Fitting a minibinder to a bacterial PIN domain protein

The site on this target, a bacterial nucleic acid-binding protein with a PIN domain, mixes oily side chains with acids, arginines and exposed backbone. A binder has to cover the nonpolar surface without stranding polar groups away from water. All structures and binding outcomes here are computational estimates, and none has been measured.

Target sequence: MTEKSEKYLIDSNIIIYHLNGENSATEFLRSNVSQSYISRITFIEVLSFDFMKDEKEDVLNLLRRFEIIDTTDAIAMRAIENRKLKKIKLADNIIASTAQVDDLVLVTKNIKDFNGLNVRVLNIFA

Starting binder sequence: GLTRAELEAEVEELRPIYRAAYRANRSVPAPTDRGNEGEEPDAEKMTPEEYAEARRLQHDLLRANYELFEKLLEYEEAQ

The 79-residue binder meets the site mainly through its second helix, with help from its first helix and the connecting loop. Each step compares a variant with the current lead, the best design up to that point. Residues belong to the binder unless marked as the target's.

The first replacement is E70M, in the second helix, where glutamate forms a salt bridge with target R65. Predicted affinity is higher, and this variant becomes the current lead. Methionine still lies against target R65, which suggests that covering the arginine's hydrocarbon stem is worth more here than pairing with its charge.

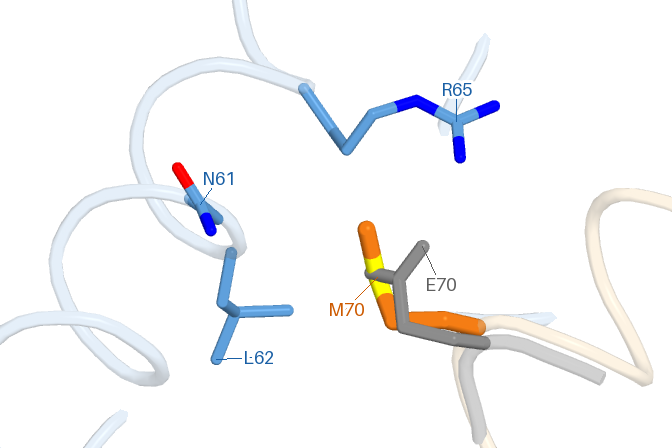
E70M beside target N61, L62 and R65, with the old side chain gray, the new one orange and target residues blue. In every panel, a dashed line is a polar contact in that particular model; some don't hold up in repeat predictions, and the text doesn't count them.

H59A trims a second-helix histidine that touches target M52 and hydrogen-bonds to target E55. The modelled interaction hardly changes, so the current lead stays. Alanine keeps only a contact with target E55, so the histidine's other interactions seem to add little.

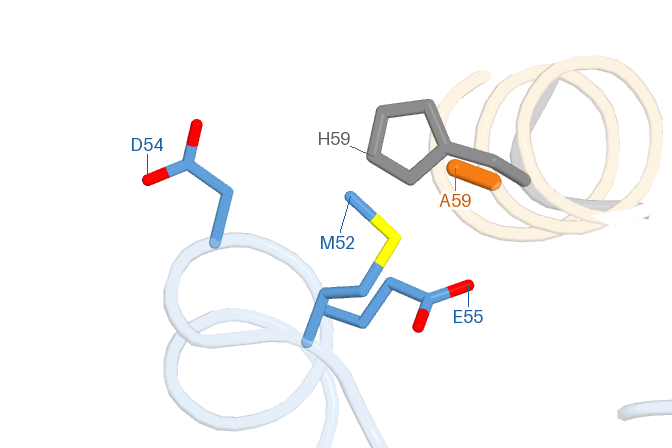
H59A with target M52, D54 and E55.

Y22F removes the hydroxyl from a first-helix tyrosine resting on target G21. Predicted affinity is far lower, and tyrosine is retained. Phenylalanine makes no lasting contact, and the binder shifts on the target. The hydroxyl may help position this region, though the contacts do not show how.

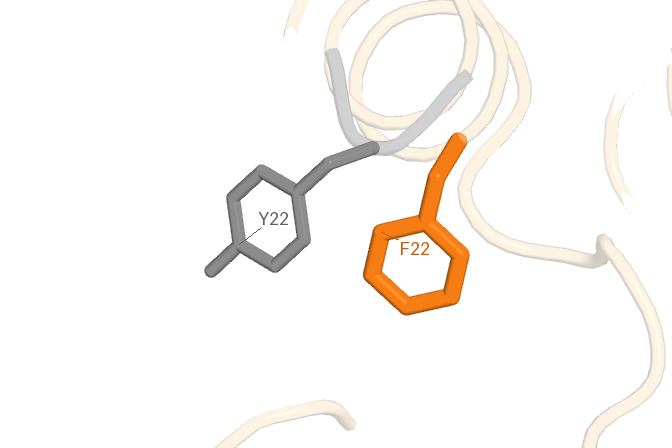
Y22F, with the old binder laid onto the new pose and no target residue close enough to draw.

R55N shortens a second-helix arginine that lies against target M52 and pairs with target E55. The predicted effect is negative, and the replacement is dropped. Asparagine has no stable contact with the target, probably because it lacks both the reach and the positive charge.

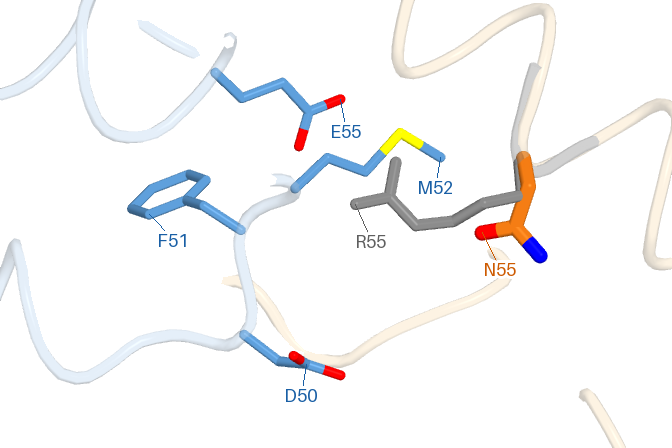
R55N with target D50, F51, M52 and E55.

Midway along that helix, Y66L replaces a tyrosine that touches target D58 and hydrogen-bonds to target N61. The modelled interaction gets much weaker, so Y66 remains. Leucine does find neighbours in target L19, D58, V59 and L62, but it may cover the aspartate without offering any polar compensation.

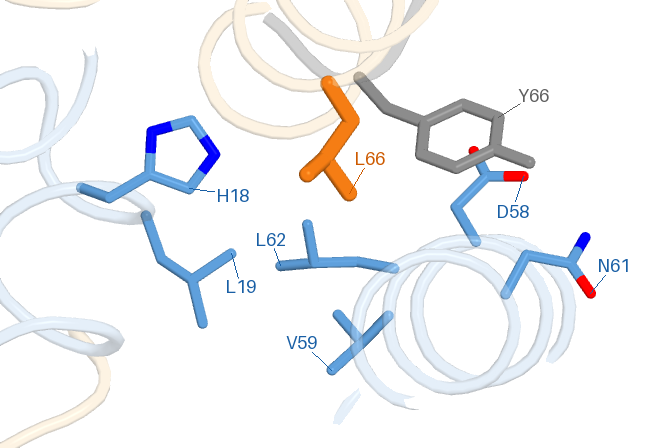
Y66L among target L19, D58, V59, N61 and L62.

Near the helix's end, L73F enlarges a leucine nestled among target R30, V33 and R65. Predicted affinity is much lower, and the current lead stands. The variant cannot be placed reliably on the target, perhaps because a rigid ring does not fit the leucine's space.

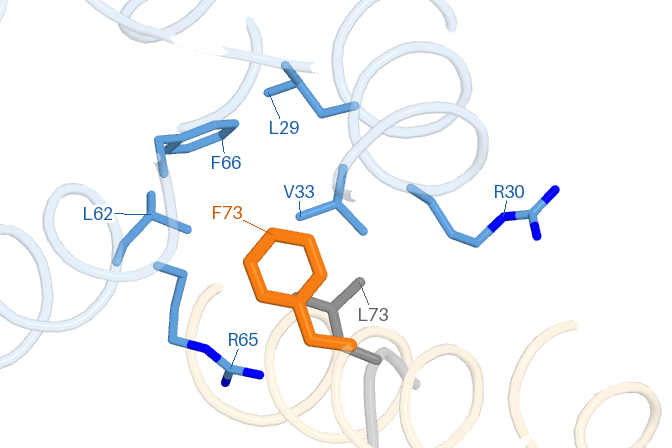
L73F with target L29, R30, V33, L62, R65 and F66.

In the loop, R34L replaces an arginine that touches target N20 and F51 and forms a salt bridge with target E55. The predicted effect is positive, and L34 joins M70 in the current lead. Leucine meets target I16, F49 and F51, while its backbone hydrogen-bonds to target N20. This oily patch plausibly suits a nonpolar side chain better than a charged one.

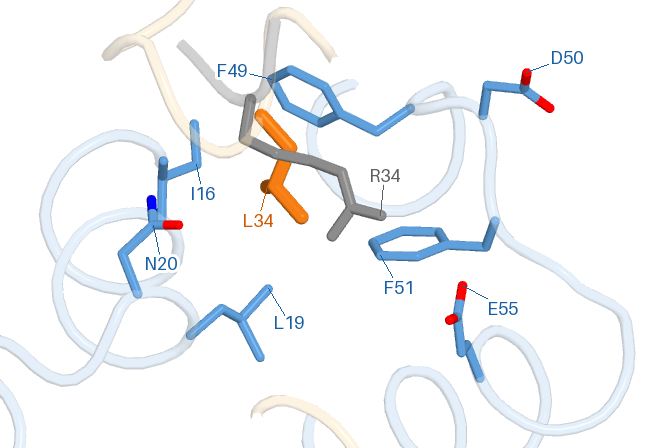
R34L with target I16, N20, F49, F51 and E55.

L72Q makes polar a second-helix position that leans on target R30. Predicted affinity is about the same, and leucine is kept. Glutamine touches the same arginine, suggesting that this contact does not require an oily side chain.

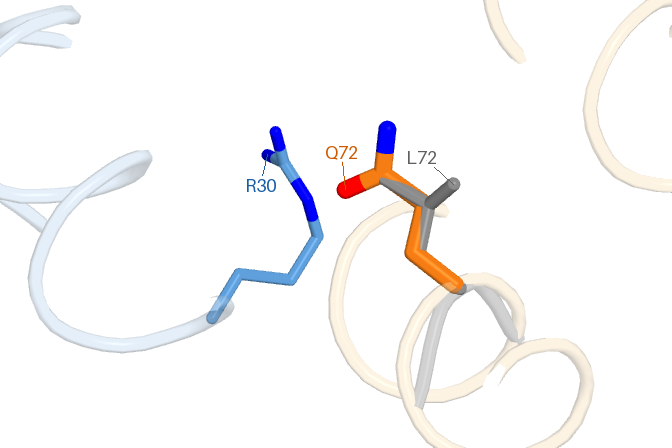
L72Q beside target R30.

The next step is D33W+M70Y+L73Y. Loop residue D33 touches target F49, M70 touches target R65, and L73 touches target R30, V33 and R65. The predicted effect is strongly negative, and all three are discarded. Those contacts persist, and the tyrosines add hydrogen bonds to target R65 and the target L62 backbone. However, R63 loses target D54 and D58, and Y66 loses its bond to target N61. Added bulk may disturb the helix's seating, but no single replacement can be blamed.

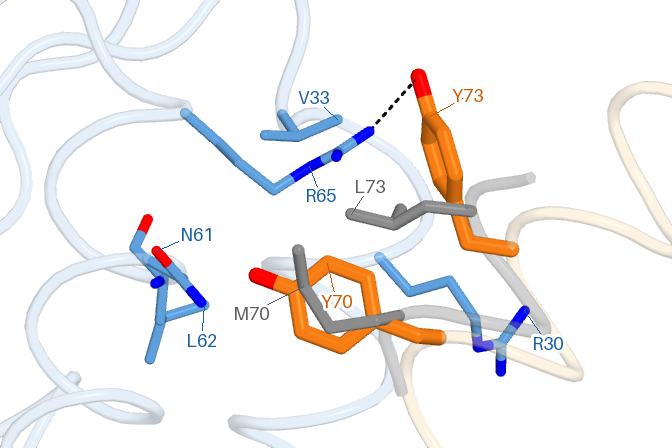
M70Y and L73Y with target R30, V33, N61, L62 and R65.

L34V shrinks the loop leucine that sits against target I16, F49 and F51. The modelled interaction holds level, leaving the current lead in place. Valine gives up target I16 but keeps both phenylalanines and the backbone bond to target N20, which appears to be enough.

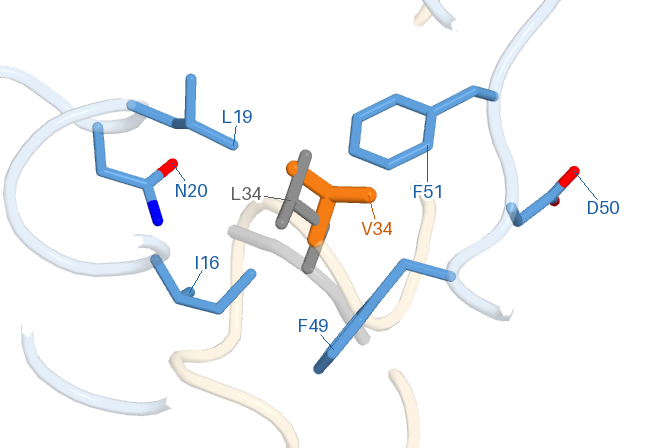
L34V with target I16, N20, F49 and F51.

R19D+L61F+E76D spans both helices. R19 has no regular target partner, L61 touches target N20, and E76 pairs with target R30. Predicted affinity is higher, and all three enter the current lead. F61 covers target G21 as well as N20, D76 keeps the salt bridge, and D19 stays out of contact. The ring's broader coverage is a plausible cause, although this step does not isolate it.

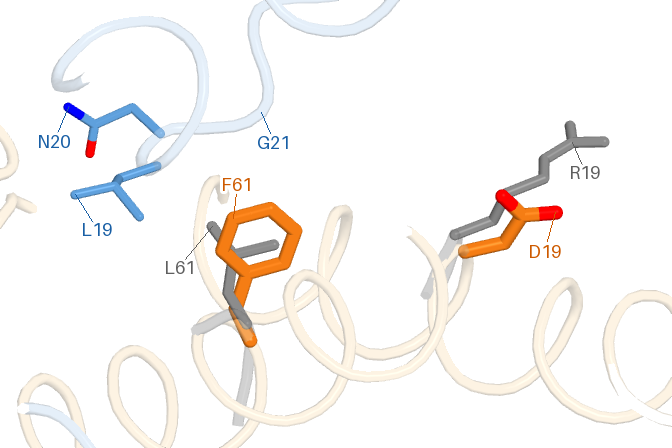
L61F and R19D with target L19, N20 and G21.

D76Q removes the charge from the aspartate now paired with target R30. The predicted effect is neutral, and aspartate stays. Glutamine hydrogen-bonds to that arginine's side chain and backbone, which may make up for the lost salt bridge.

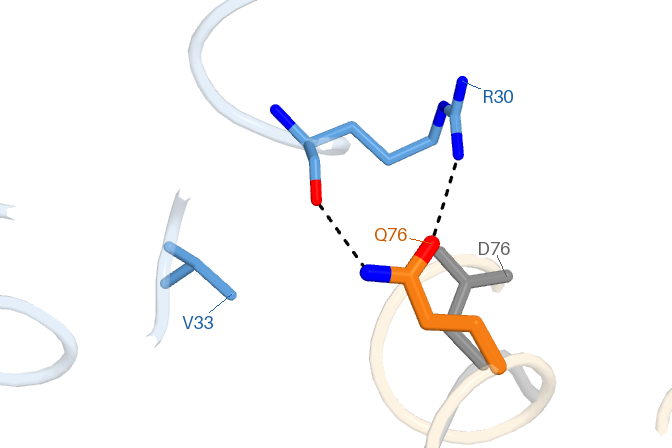
D76Q with target R30 and V33.

Y66K returns to the tyrosine beside target D58 and N61. Predicted affinity is essentially unchanged, so the current lead keeps tyrosine. Lysine loses target N61 but forms a salt bridge with target D58. Taken with Y66L, this suggests that the position needs a long side chain with a polar tip, and that the ring is optional.

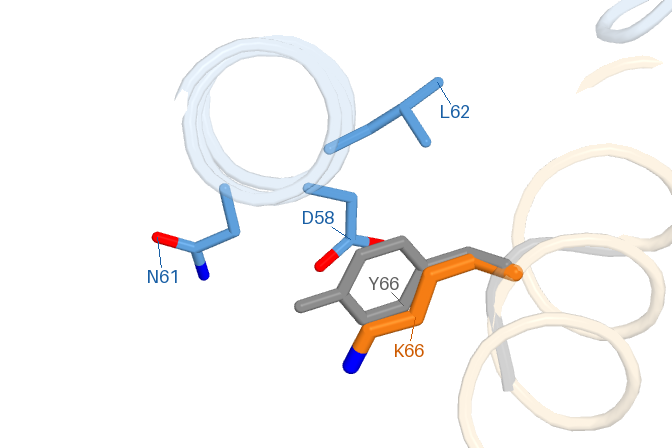
Y66K with target D58, N61 and L62.

R55H+R63Y+N65S alters three polar residues of the second helix. R55 engages target M52, E55 and the D50 backbone, R63 pairs with target D54 and D58, and N65 hydrogen-bonds to the target H18 backbone. The modelled interaction gets far weaker, and the set is rejected. No dependable arrangement of the complex emerges. Removing two positive charges opposite an acidic patch could be responsible, as could shortening N65.

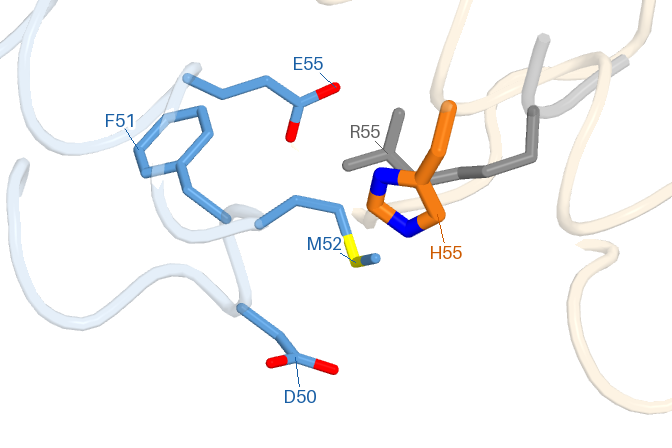
R55H with target D50, F51, M52 and E55.

Y22K+F69E+L73M comes next. Y22 rests on target G21, F69 sits among target H18, T26, L29, R30 and L62, and L73 meets target R30, V33 and R65. Predicted affinity is lower, so none is carried forward. K22 adds hydrogen bonds to target G21 and N23, while M73 loses target R65. E69 takes over the salt bridge to target R30 from D76 but no longer touches target L29 or L62. Uncovering those leucines is a likely cost, though the three effects cannot be separated.

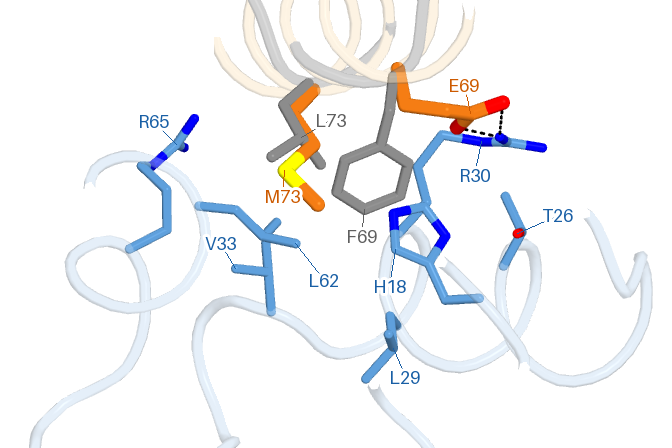
F69E and L73M with target H18, T26, L29, R30, V33, L62 and R65.

Y22R+R55L+L73F changes the tyrosine on target G21, the arginine paired with target E55 and the leucine beside target V33. The predicted effect is sharply negative, and the current lead is retained. The complex is too uncertain for its contacts to be read. L73F alone gave a similar result earlier, so it may be sufficient to explain this one.

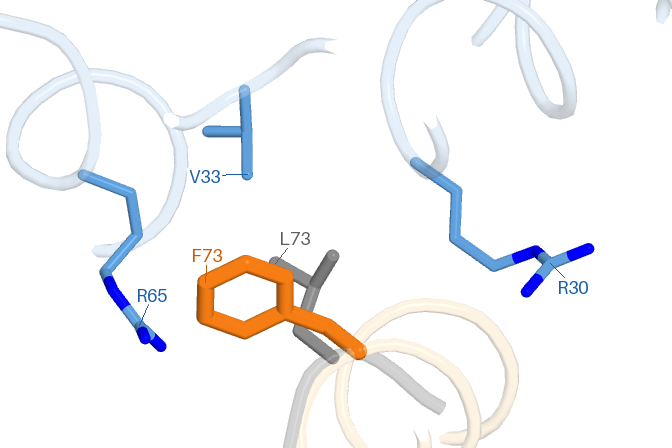
L73F with target R30, V33 and R65.

The best design of the series carries R19D+R34L+L61F+E70M+E76D. Its predicted affinity is far higher than that of the start, and its interface is modelled with confidence.

Final binder sequence: GLTRAELEAEVEELRPIYDAAYRANRSVPAPTDLGNEGEEPDAEKMTPEEYAEARRLQHDFLRANYELFMKLLEYDEAQ

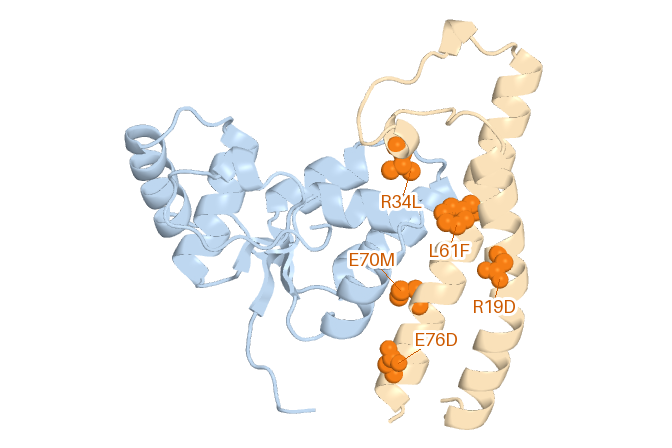
The final complex, with the target pale blue, the binder pale orange and side chains that differ from the start as orange spheres.

For this target, the predictions favor nonpolar side chains at two individually tested positions: leucine or valine at 34, against target F49 and F51, and methionine at 70, along target R65. They also favor tyrosine at 22, on target G21, and leucine at 73, beside target V33. Phenylalanines at 61, over target N20 and G21, and at 69, against target L29 and L62, have support only from combined replacements.

Opposite the target's acids, the predictions favor arginine at 55 and a long, polar-tipped residue at 66, with R63 and N65 probably worth keeping. Positions 59, 72 and 76 tolerate the alternatives tried. The choices to avoid are phenylalanine at 22, a short neutral side chain at 55, leucine at 66 and an aromatic ring at 73.